A helical minibinder for a viral single-stranded DNA-binding protein

A surface of strands and loops that mixes aromatic rings with amides, hydroxyls and charges of both signs poses a problem of balance. A partner must cover nonpolar area while compensating the polar groups it takes away from water. Such a site occurs on the target here, the single-stranded DNA-binding protein of Rountreeviridae.

Target sequence: MALQFNTIGFINFNKDYNKVLKSGAITVSFTSSTKNKDGEYETQYFNGLIPAKLAQHVKPFLNKELVKISGIASQAQKGYINFTILEVQQYKKETKSDVTDNDLPF

The starting binder is a helical protein of 87 residues that cannot be placed reliably on the target.

Starting sequence: SSEAAEAEFRAALAAVMPEIRGDPELRAFYARVMQRPRAYVRQFMQLQQQMMQQNGGELDPATLKRLARFFLEIEAQNRARLREARQ

The two are predicted to dock like this:
Amino acid sequence: MALQFNTIGFINFNKDYNKVLKSGAITVSFTSSTKNKDGEYETQYFNGLIPAKLAQHVKPFLNKELVKISGIASQAQKGYINFTILEVQQYKKETKSDVTDNDLPF
Amino acid sequence: SSEAAEAEFRAALAAVMPEIRGDPELRAFYARVMQRPRAYVRQFMQLQQQMMQQNGGELDPATLKRLARFFLEIEAQNRARLREARQ
């Protein structure tokens, strides 16, 4: 069983750093943010792979608003971690009364 | 080696300064980062590791400079978009 992940973040694609592979898969940089002790957001950046079968669905979300991102993580060569994105959904902000946890991106 | 990573980060950012001198938004964020580089160095290293994985090795100084500029642009955008999303 692969390690599963879920986060709310941005999916960033920049042609200087990301690629569309021959298979049609897309490499991306996706984010996850948490509040620190000073109340400021700290953003983490992760390597993501969008499989070819999901690419058309995800393209409208690239470099756009905050999205729900889920998938699996696996070890790669040299200790790197590969994050394969398996689902991307629109995110609508929740009411302020529902925000009580550092696991939320805002 | 957190001091070494911070020194590398500061050097990469300093190399970007001539290119952003005429961009007030990037200069403001650059100043904010340089006031507290330890708060941002981990985020930069994560992007650096992404590029090293794709590149198959260490980054040369020119690539590191381009990455530092990318970091300033995308982190500033992410922070602005996070504030907008909270509203």

Each round mutates the working design, the best so far, and is judged against it. All structures and binding effects are computed estimates that only experiment could confirm.

Round 1. Tryptophan goes in place of Phe70 on the binder's fourth helix, and the modelled interface improves greatly. The binder now takes a defined position, with Trp70 against target Asn12, Asn14 and Tyr17. The broader indole ring probably spans these amides and the tyrosine better than a phenyl ring can. This becomes the working design.

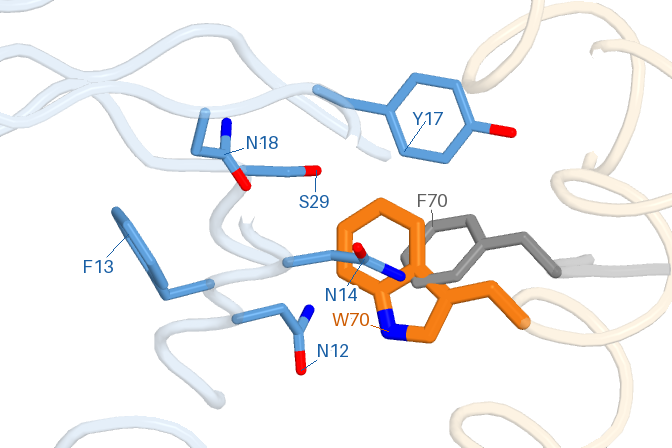
Tryptophan (orange) in place of Phe70 (gray), with target Asn12, Phe13, Asn14 and Tyr17 in blue. These views use one predicted model apiece and draw its polar contacts as dashes; a bond that most other predictions lack is treated as absent in the text.

Round 2. Glutamate in place of Arg81, further along helix 4, is expected to hurt. Arginine lies against target Phe10 and hydrogen-bonds to the Lys64 backbone, whereas glutamate keeps Phe10 but turns to target Leu66 and its backbone. The whole binder shifts, gaining packing at target Gln44 and Tyr45 but losing it at Thr43, along with hydrogen bonds to Ser29 and the Tyr45 backbone. The charge reversal seems to be felt well beyond its own site, and Arg81 stays.

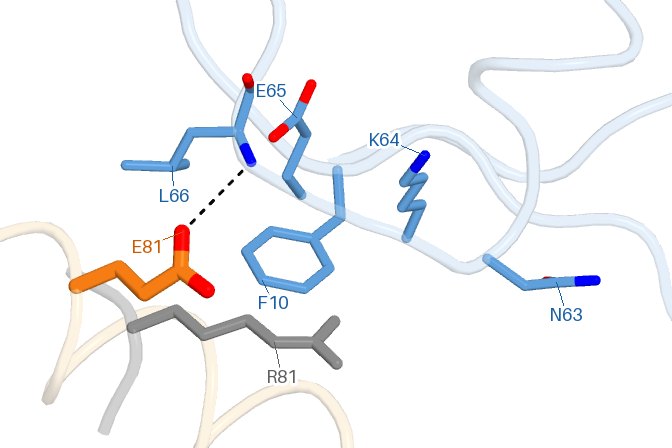
Glutamate in place of Arg81, near target Phe10, Lys64 and Leu66.

Round 3. With glutamate in place of Arg83 on helix 4, the modelled interface deteriorates severely. The binder loses its defined position, although the arginine only grazes target Tyr41. So light a contact does not explain the result. The mutation is discarded.

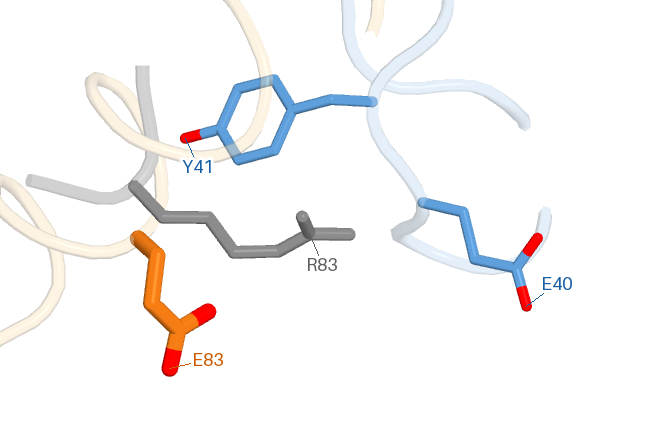
Glutamate in place of Arg83, beside target Glu40 and Tyr41.

Round 4. Methionine in place of Gln53, on helix 3, leaves predicted binding about the same. Glutamine hydrogen-bonds to target Asn47 and Asn82 and rests on Tyr80, while methionine keeps only the ring contact. The bonds may be worth little more than those the same groups could make with water. The working design keeps Gln53.

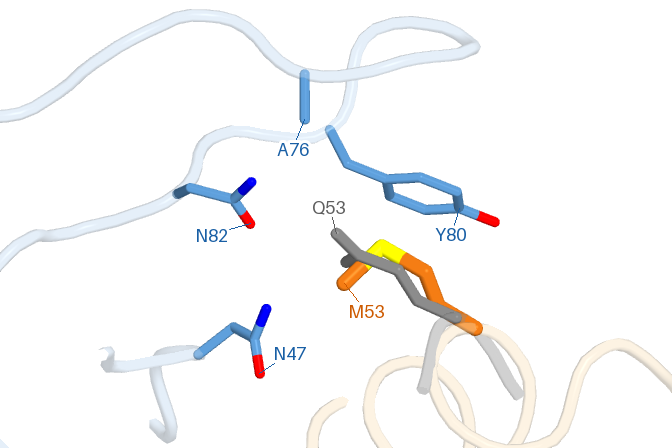
Methionine in place of Gln53, with target Asn47, Tyr80 and Asn82.

Round 5. Phenylalanine in place of Met51 on helix 3, together with glutamine in place of Arg81, is expected to hurt greatly. Beforehand, the methionine lies against target Tyr17, and the arginine engages target Phe10 and the Lys64 backbone. Afterwards no reliable arrangement is found. A rigid ring may crowd the tyrosine, or glutamine may lack the necessary reach, but the effects cannot be separated. Neither mutation is kept.

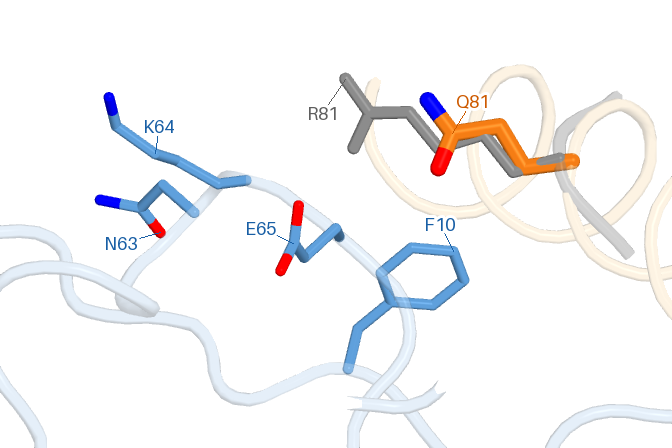
Glutamine in place of Arg81, near target Phe10, Asn63 and Lys64.

Round 6. Serine goes in place of both Arg66 on helix 4 and Gln87 at the binder's tail, and the modelled interface is about as good as before. A salt bridge from Arg66 to target Asp16 gives way to a faint touch on Tyr17, and residue 87 loses its backbone hydrogen bond to target Lys93. Both links appear dispensable, as polar contacts near solvent often are. The working design is unchanged.

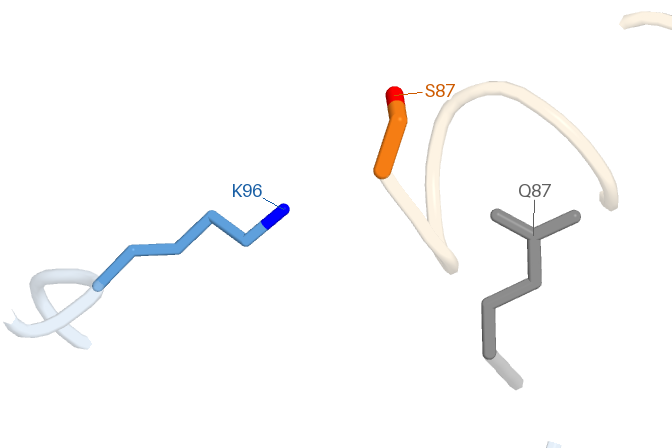
Serine in place of Gln87, near target Lys96, with the earlier binder superimposed on the new pose.

Round 7. When asparagine is put in place of Leu82 and glycine in place of Ala85, both on helix 4, the modelled interface deteriorates. Leucine contacts target Phe10, Tyr41 and Leu66, of which asparagine retains only Tyr41. Alanine's light contacts vanish, as does a hydrogen bond from binder Arg79 to the target's Tyr41 backbone. Lost nonpolar burial and a helix loosened by glycine could each contribute. The pair is dropped.

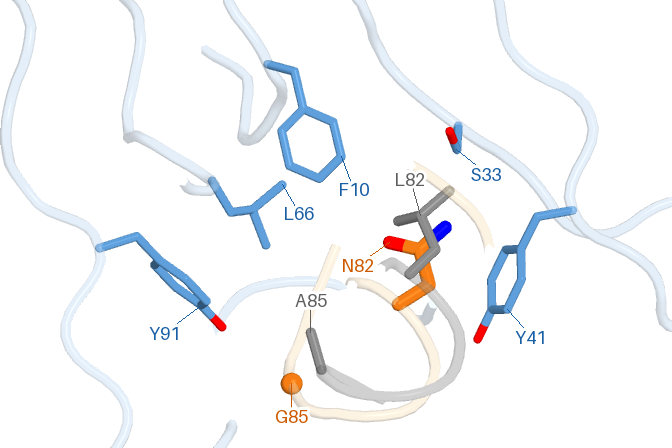
Asparagine in place of Leu82 and glycine in place of Ala85, with target Phe10, Tyr41, Leu66 and Tyr91.

Round 8. Leucine in place of Gln50, on helix 3, is expected to hurt. It preserves glutamine's packing against target Tyr45, Phe46 and Asn47 but gives up hydrogen bonds to Ser29 and the Tyr45 backbone. Elsewhere, binder Gln53 loses its bond to target Asn82, while contacts form with target Glu42 and Thr43. Leucine apparently offers too little in exchange for what is lost, and it is not adopted.

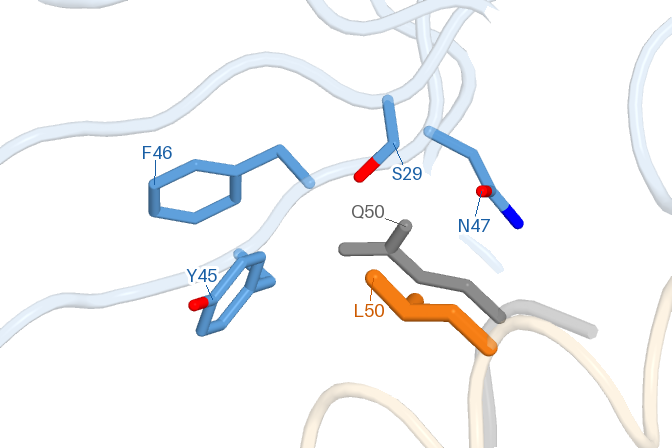
Leucine in place of Gln50, with target Ser29, Tyr45, Phe46 and Asn47.

Round 9. Aspartate in place of Gln43 on helix 3 comes with valine in place of Arg81, and the modelled interface deteriorates. Aspartate keeps the contact with target Thr43, adding a bond to its backbone and packing against Glu42. Valine still meets target Phe10 but cannot bond to the Lys64 backbone, and hydrogen bonds from binder Gln50 and Gln53 are rearranged or lost. Removing the arginine is a plausible cause, consistent with rounds 2 and 5, though it is not isolated here. Both mutations are set aside.

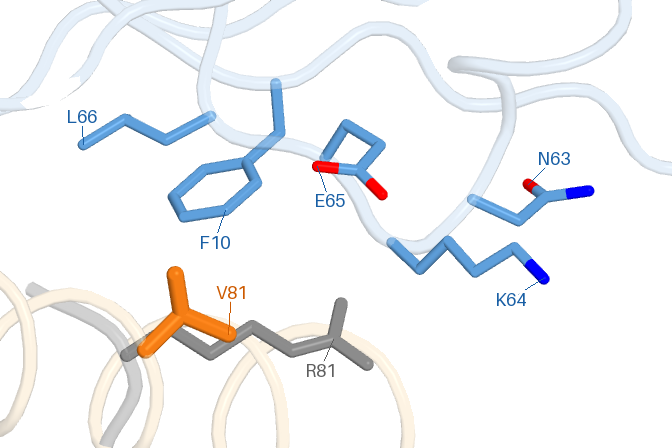
Valine in place of Arg81, near target Phe10, Lys64 and Leu66.

Round 10. Lysine in place of Arg86, at the end of helix 4, is expected to make little difference. A backbone hydrogen bond to target Lys93 becomes a glancing approach to Tyr41 and Lys93. The two long, positive side chains seem interchangeable here, and Arg86 remains in the working design.

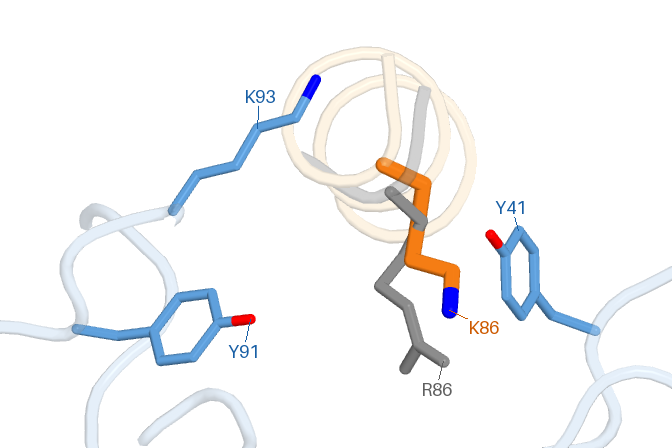
Lysine in place of Arg86, with target Tyr41, Tyr91 and Lys93.

Round 11. With phenylalanine in place of both Arg42 on helix 3 and Asn78 on helix 4, the modelled interface deteriorates sharply. Arg42 has no lasting target contact and Asn78 sits against target Phe10, but the double mutant cannot be placed with confidence. Crowding at position 78 is a reasonable guess, although an effect of position 42 cannot be excluded. Neither is carried forward.

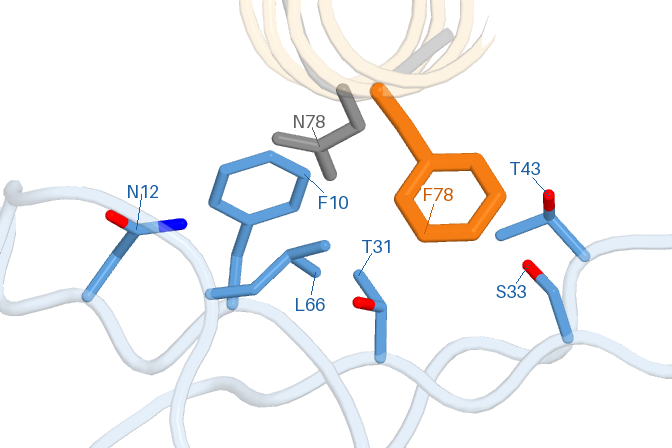
Phenylalanine in place of Asn78, among target Phe10, Asn12, Thr31 and Thr43.

Round 12. Isoleucine in place of Phe71, on helix 4, is expected to hurt badly. The phenyl ring packs against target Tyr45, and with isoleucine the binder has no settled position. A short, branched side chain probably cannot reproduce the contact between two aromatic rings. Phe71 is retained.

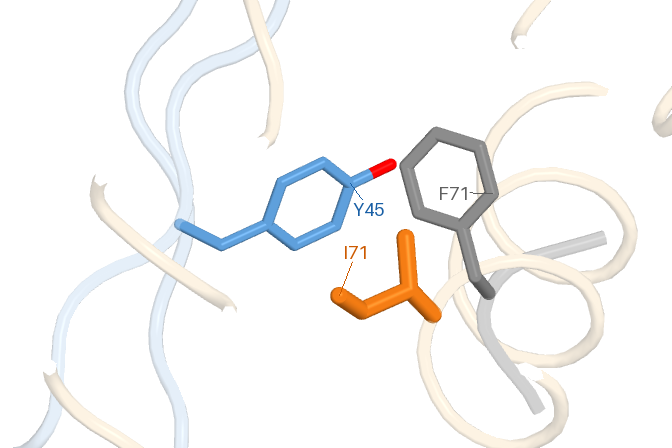
Isoleucine in place of Phe71, beside target Tyr45.

Round 13. Isoleucine goes in place of Gln50, and the modelled interface improves. Like leucine, it forfeits glutamine's hydrogen bonds and covers target Tyr45, Phe46 and Asn47, but it also packs against Ser29. One helical turn away, binder Gln54 gains contact with target Thr27 and hydrogen bonds to Asn18 and the Val28 backbone. Since leucine and isoleucine are isomers, the difference probably lies in shape, with branching near the backbone suiting this spot. Ile50 joins the working design.

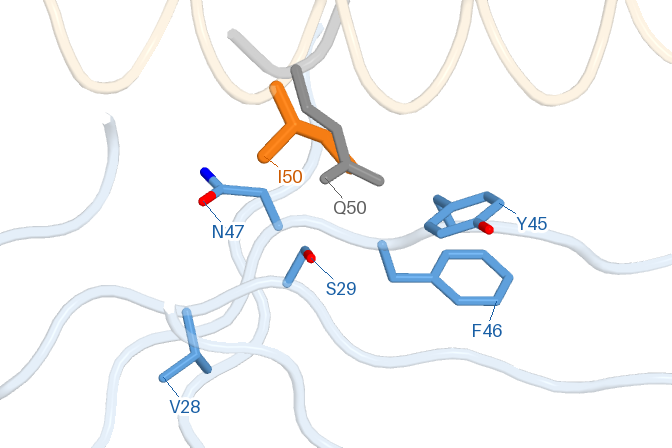
Isoleucine in place of Gln50, with target Val28, Ser29, Tyr45, Phe46 and Asn47.

Round 14. Phenylalanine in place of Glu75, on helix 4, is expected to hurt severely. Glutamate both lies against target Tyr45 and hydrogen-bonds to it, whereas the mutant finds no dependable pose. The tyrosine hydroxyl probably favors an acceptor here, a role that a phenyl ring fills poorly. Glu75 stays.

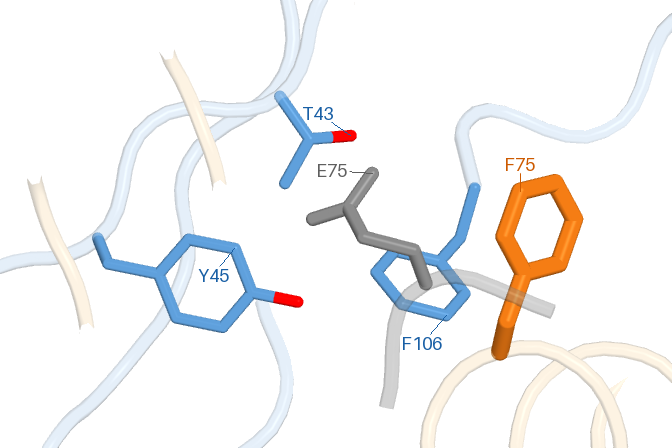
Phenylalanine in place of Glu75, with target Thr43, Tyr45 and Phe106.

Round 15. With leucine in place of Phe71, the modelled interface deteriorates greatly. Leucine still reaches target Tyr45, but binder Glu75 no longer packs against that ring, and binder Ile50 parts from target Ser29. Taken with round 12, this suggests that position 71 needs the size and flat face of a ring as well as nonpolar character. The mutation is rejected.

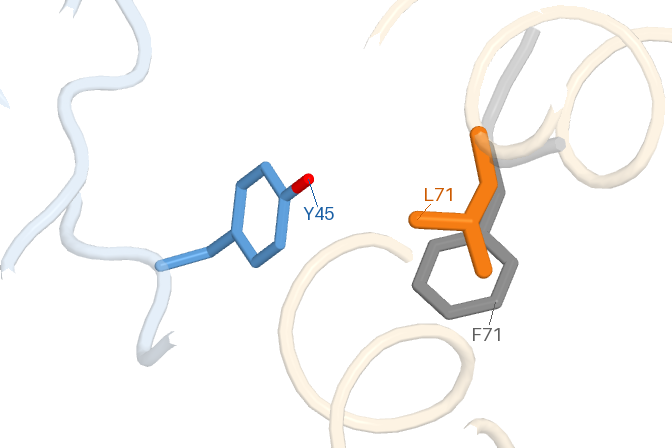
Leucine in place of Phe71, beside target Tyr45.

Round 16. Glutamate in place of Arg86 is expected to help. In the current working design the arginine only brushes target Tyr41 and Lys93, while the glutamate residue makes a backbone hydrogen bond to Lys93. That bond alone is a weak explanation, since arginine makes it too before round 10. A negative charge may simply suit the nearby target lysines better, which would fit the neutral exchange of arginine for lysine. Glu86 is carried forward.

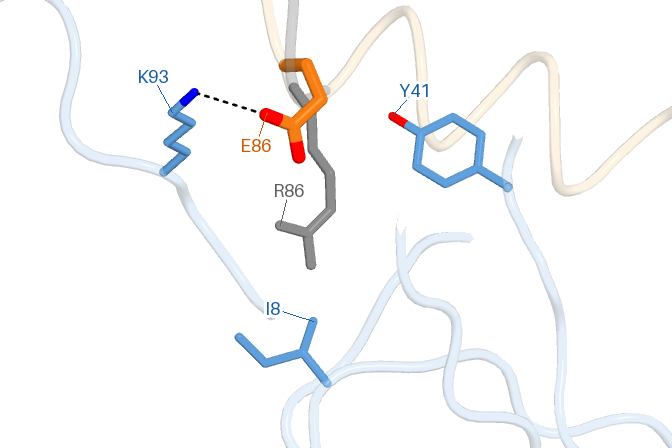
Glutamate in place of Arg86, with target Ile8, Tyr41 and Lys93.

Round 17. Isoleucine in place of Met51 is combined with tyrosine in place of Arg83, and the modelled interface improves. Isoleucine maintains the contact with target Tyr17. Where arginine only skims target Tyr41, tyrosine packs against it and hydrogen-bonds to the Gly39 backbone, and binder Glu86 also settles against that target ring. The new contacts point toward Tyr83, but neither mutation is tested alone. Both are kept.

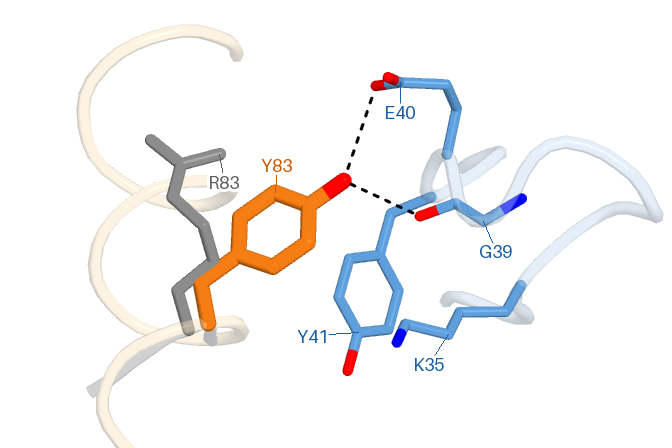
Tyrosine in place of Arg83, with target Lys35, Gly39, Glu40 and Tyr41.

The design from round 17 is the best overall. It carries Ile50, Ile51, Trp70, Tyr83 and Glu86, has a confidently modelled interface, and is predicted to bind far better than the starting protein.

Final sequence: SSEAAEAEFRAALAAVMPEIRGDPELRAFYARVMQRPRAYVRQFMQLQQIIMQQNGGELDPATLKRLARWFLEIEAQNRARLYEAEQ

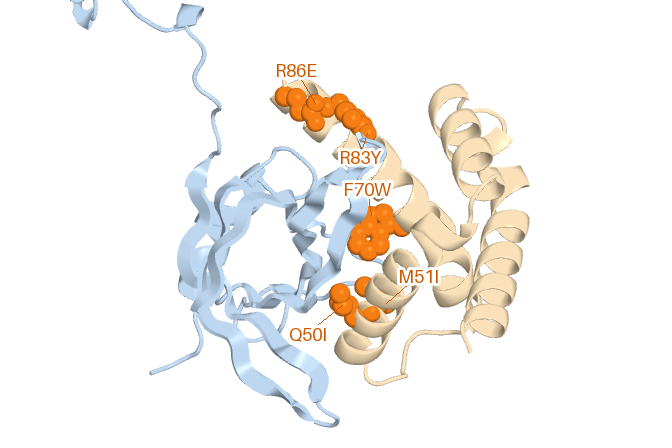
The final complex, with the target pale blue, the binder pale orange and the side chains that differ from the start as orange spheres.

The predictions favor a binder whose third and fourth helices give the target's aromatic rings closely fitted partners. Target Tyr17 is met by a tryptophan at binder position 70, which also covers the target's Asn12 to Asn14, and by binder Ile51, Leu59 and Leu67. Target Tyr45 is best served by an aromatic ring at binder position 71 and a hydrogen-bond acceptor at 75. Isoleucine is preferred at binder position 50, with Gln54 supplying polar links alongside.

Around target Phe10 and Tyr41, the favored binder has a long hydrogen-bond donor, arginine, at 81 and an acid at 86, which in the final model forms a salt bridge with target Lys35. A compact Asn78, a nonpolar Leu82 and an aromatic Tyr83 complete this part of the binder, though the evidence for each comes from paired mutations. Binder positions 53, 66 and 87 tolerate the replacements tried.

The predictions disfavor aliphatic replacements at 71, phenylalanine at 75, leucine at 50 and glutamate at 81 or 83. Added nonpolar bulk or negative charge is therefore no general remedy, and each is expected to help only where it suits the local shape and chemistry.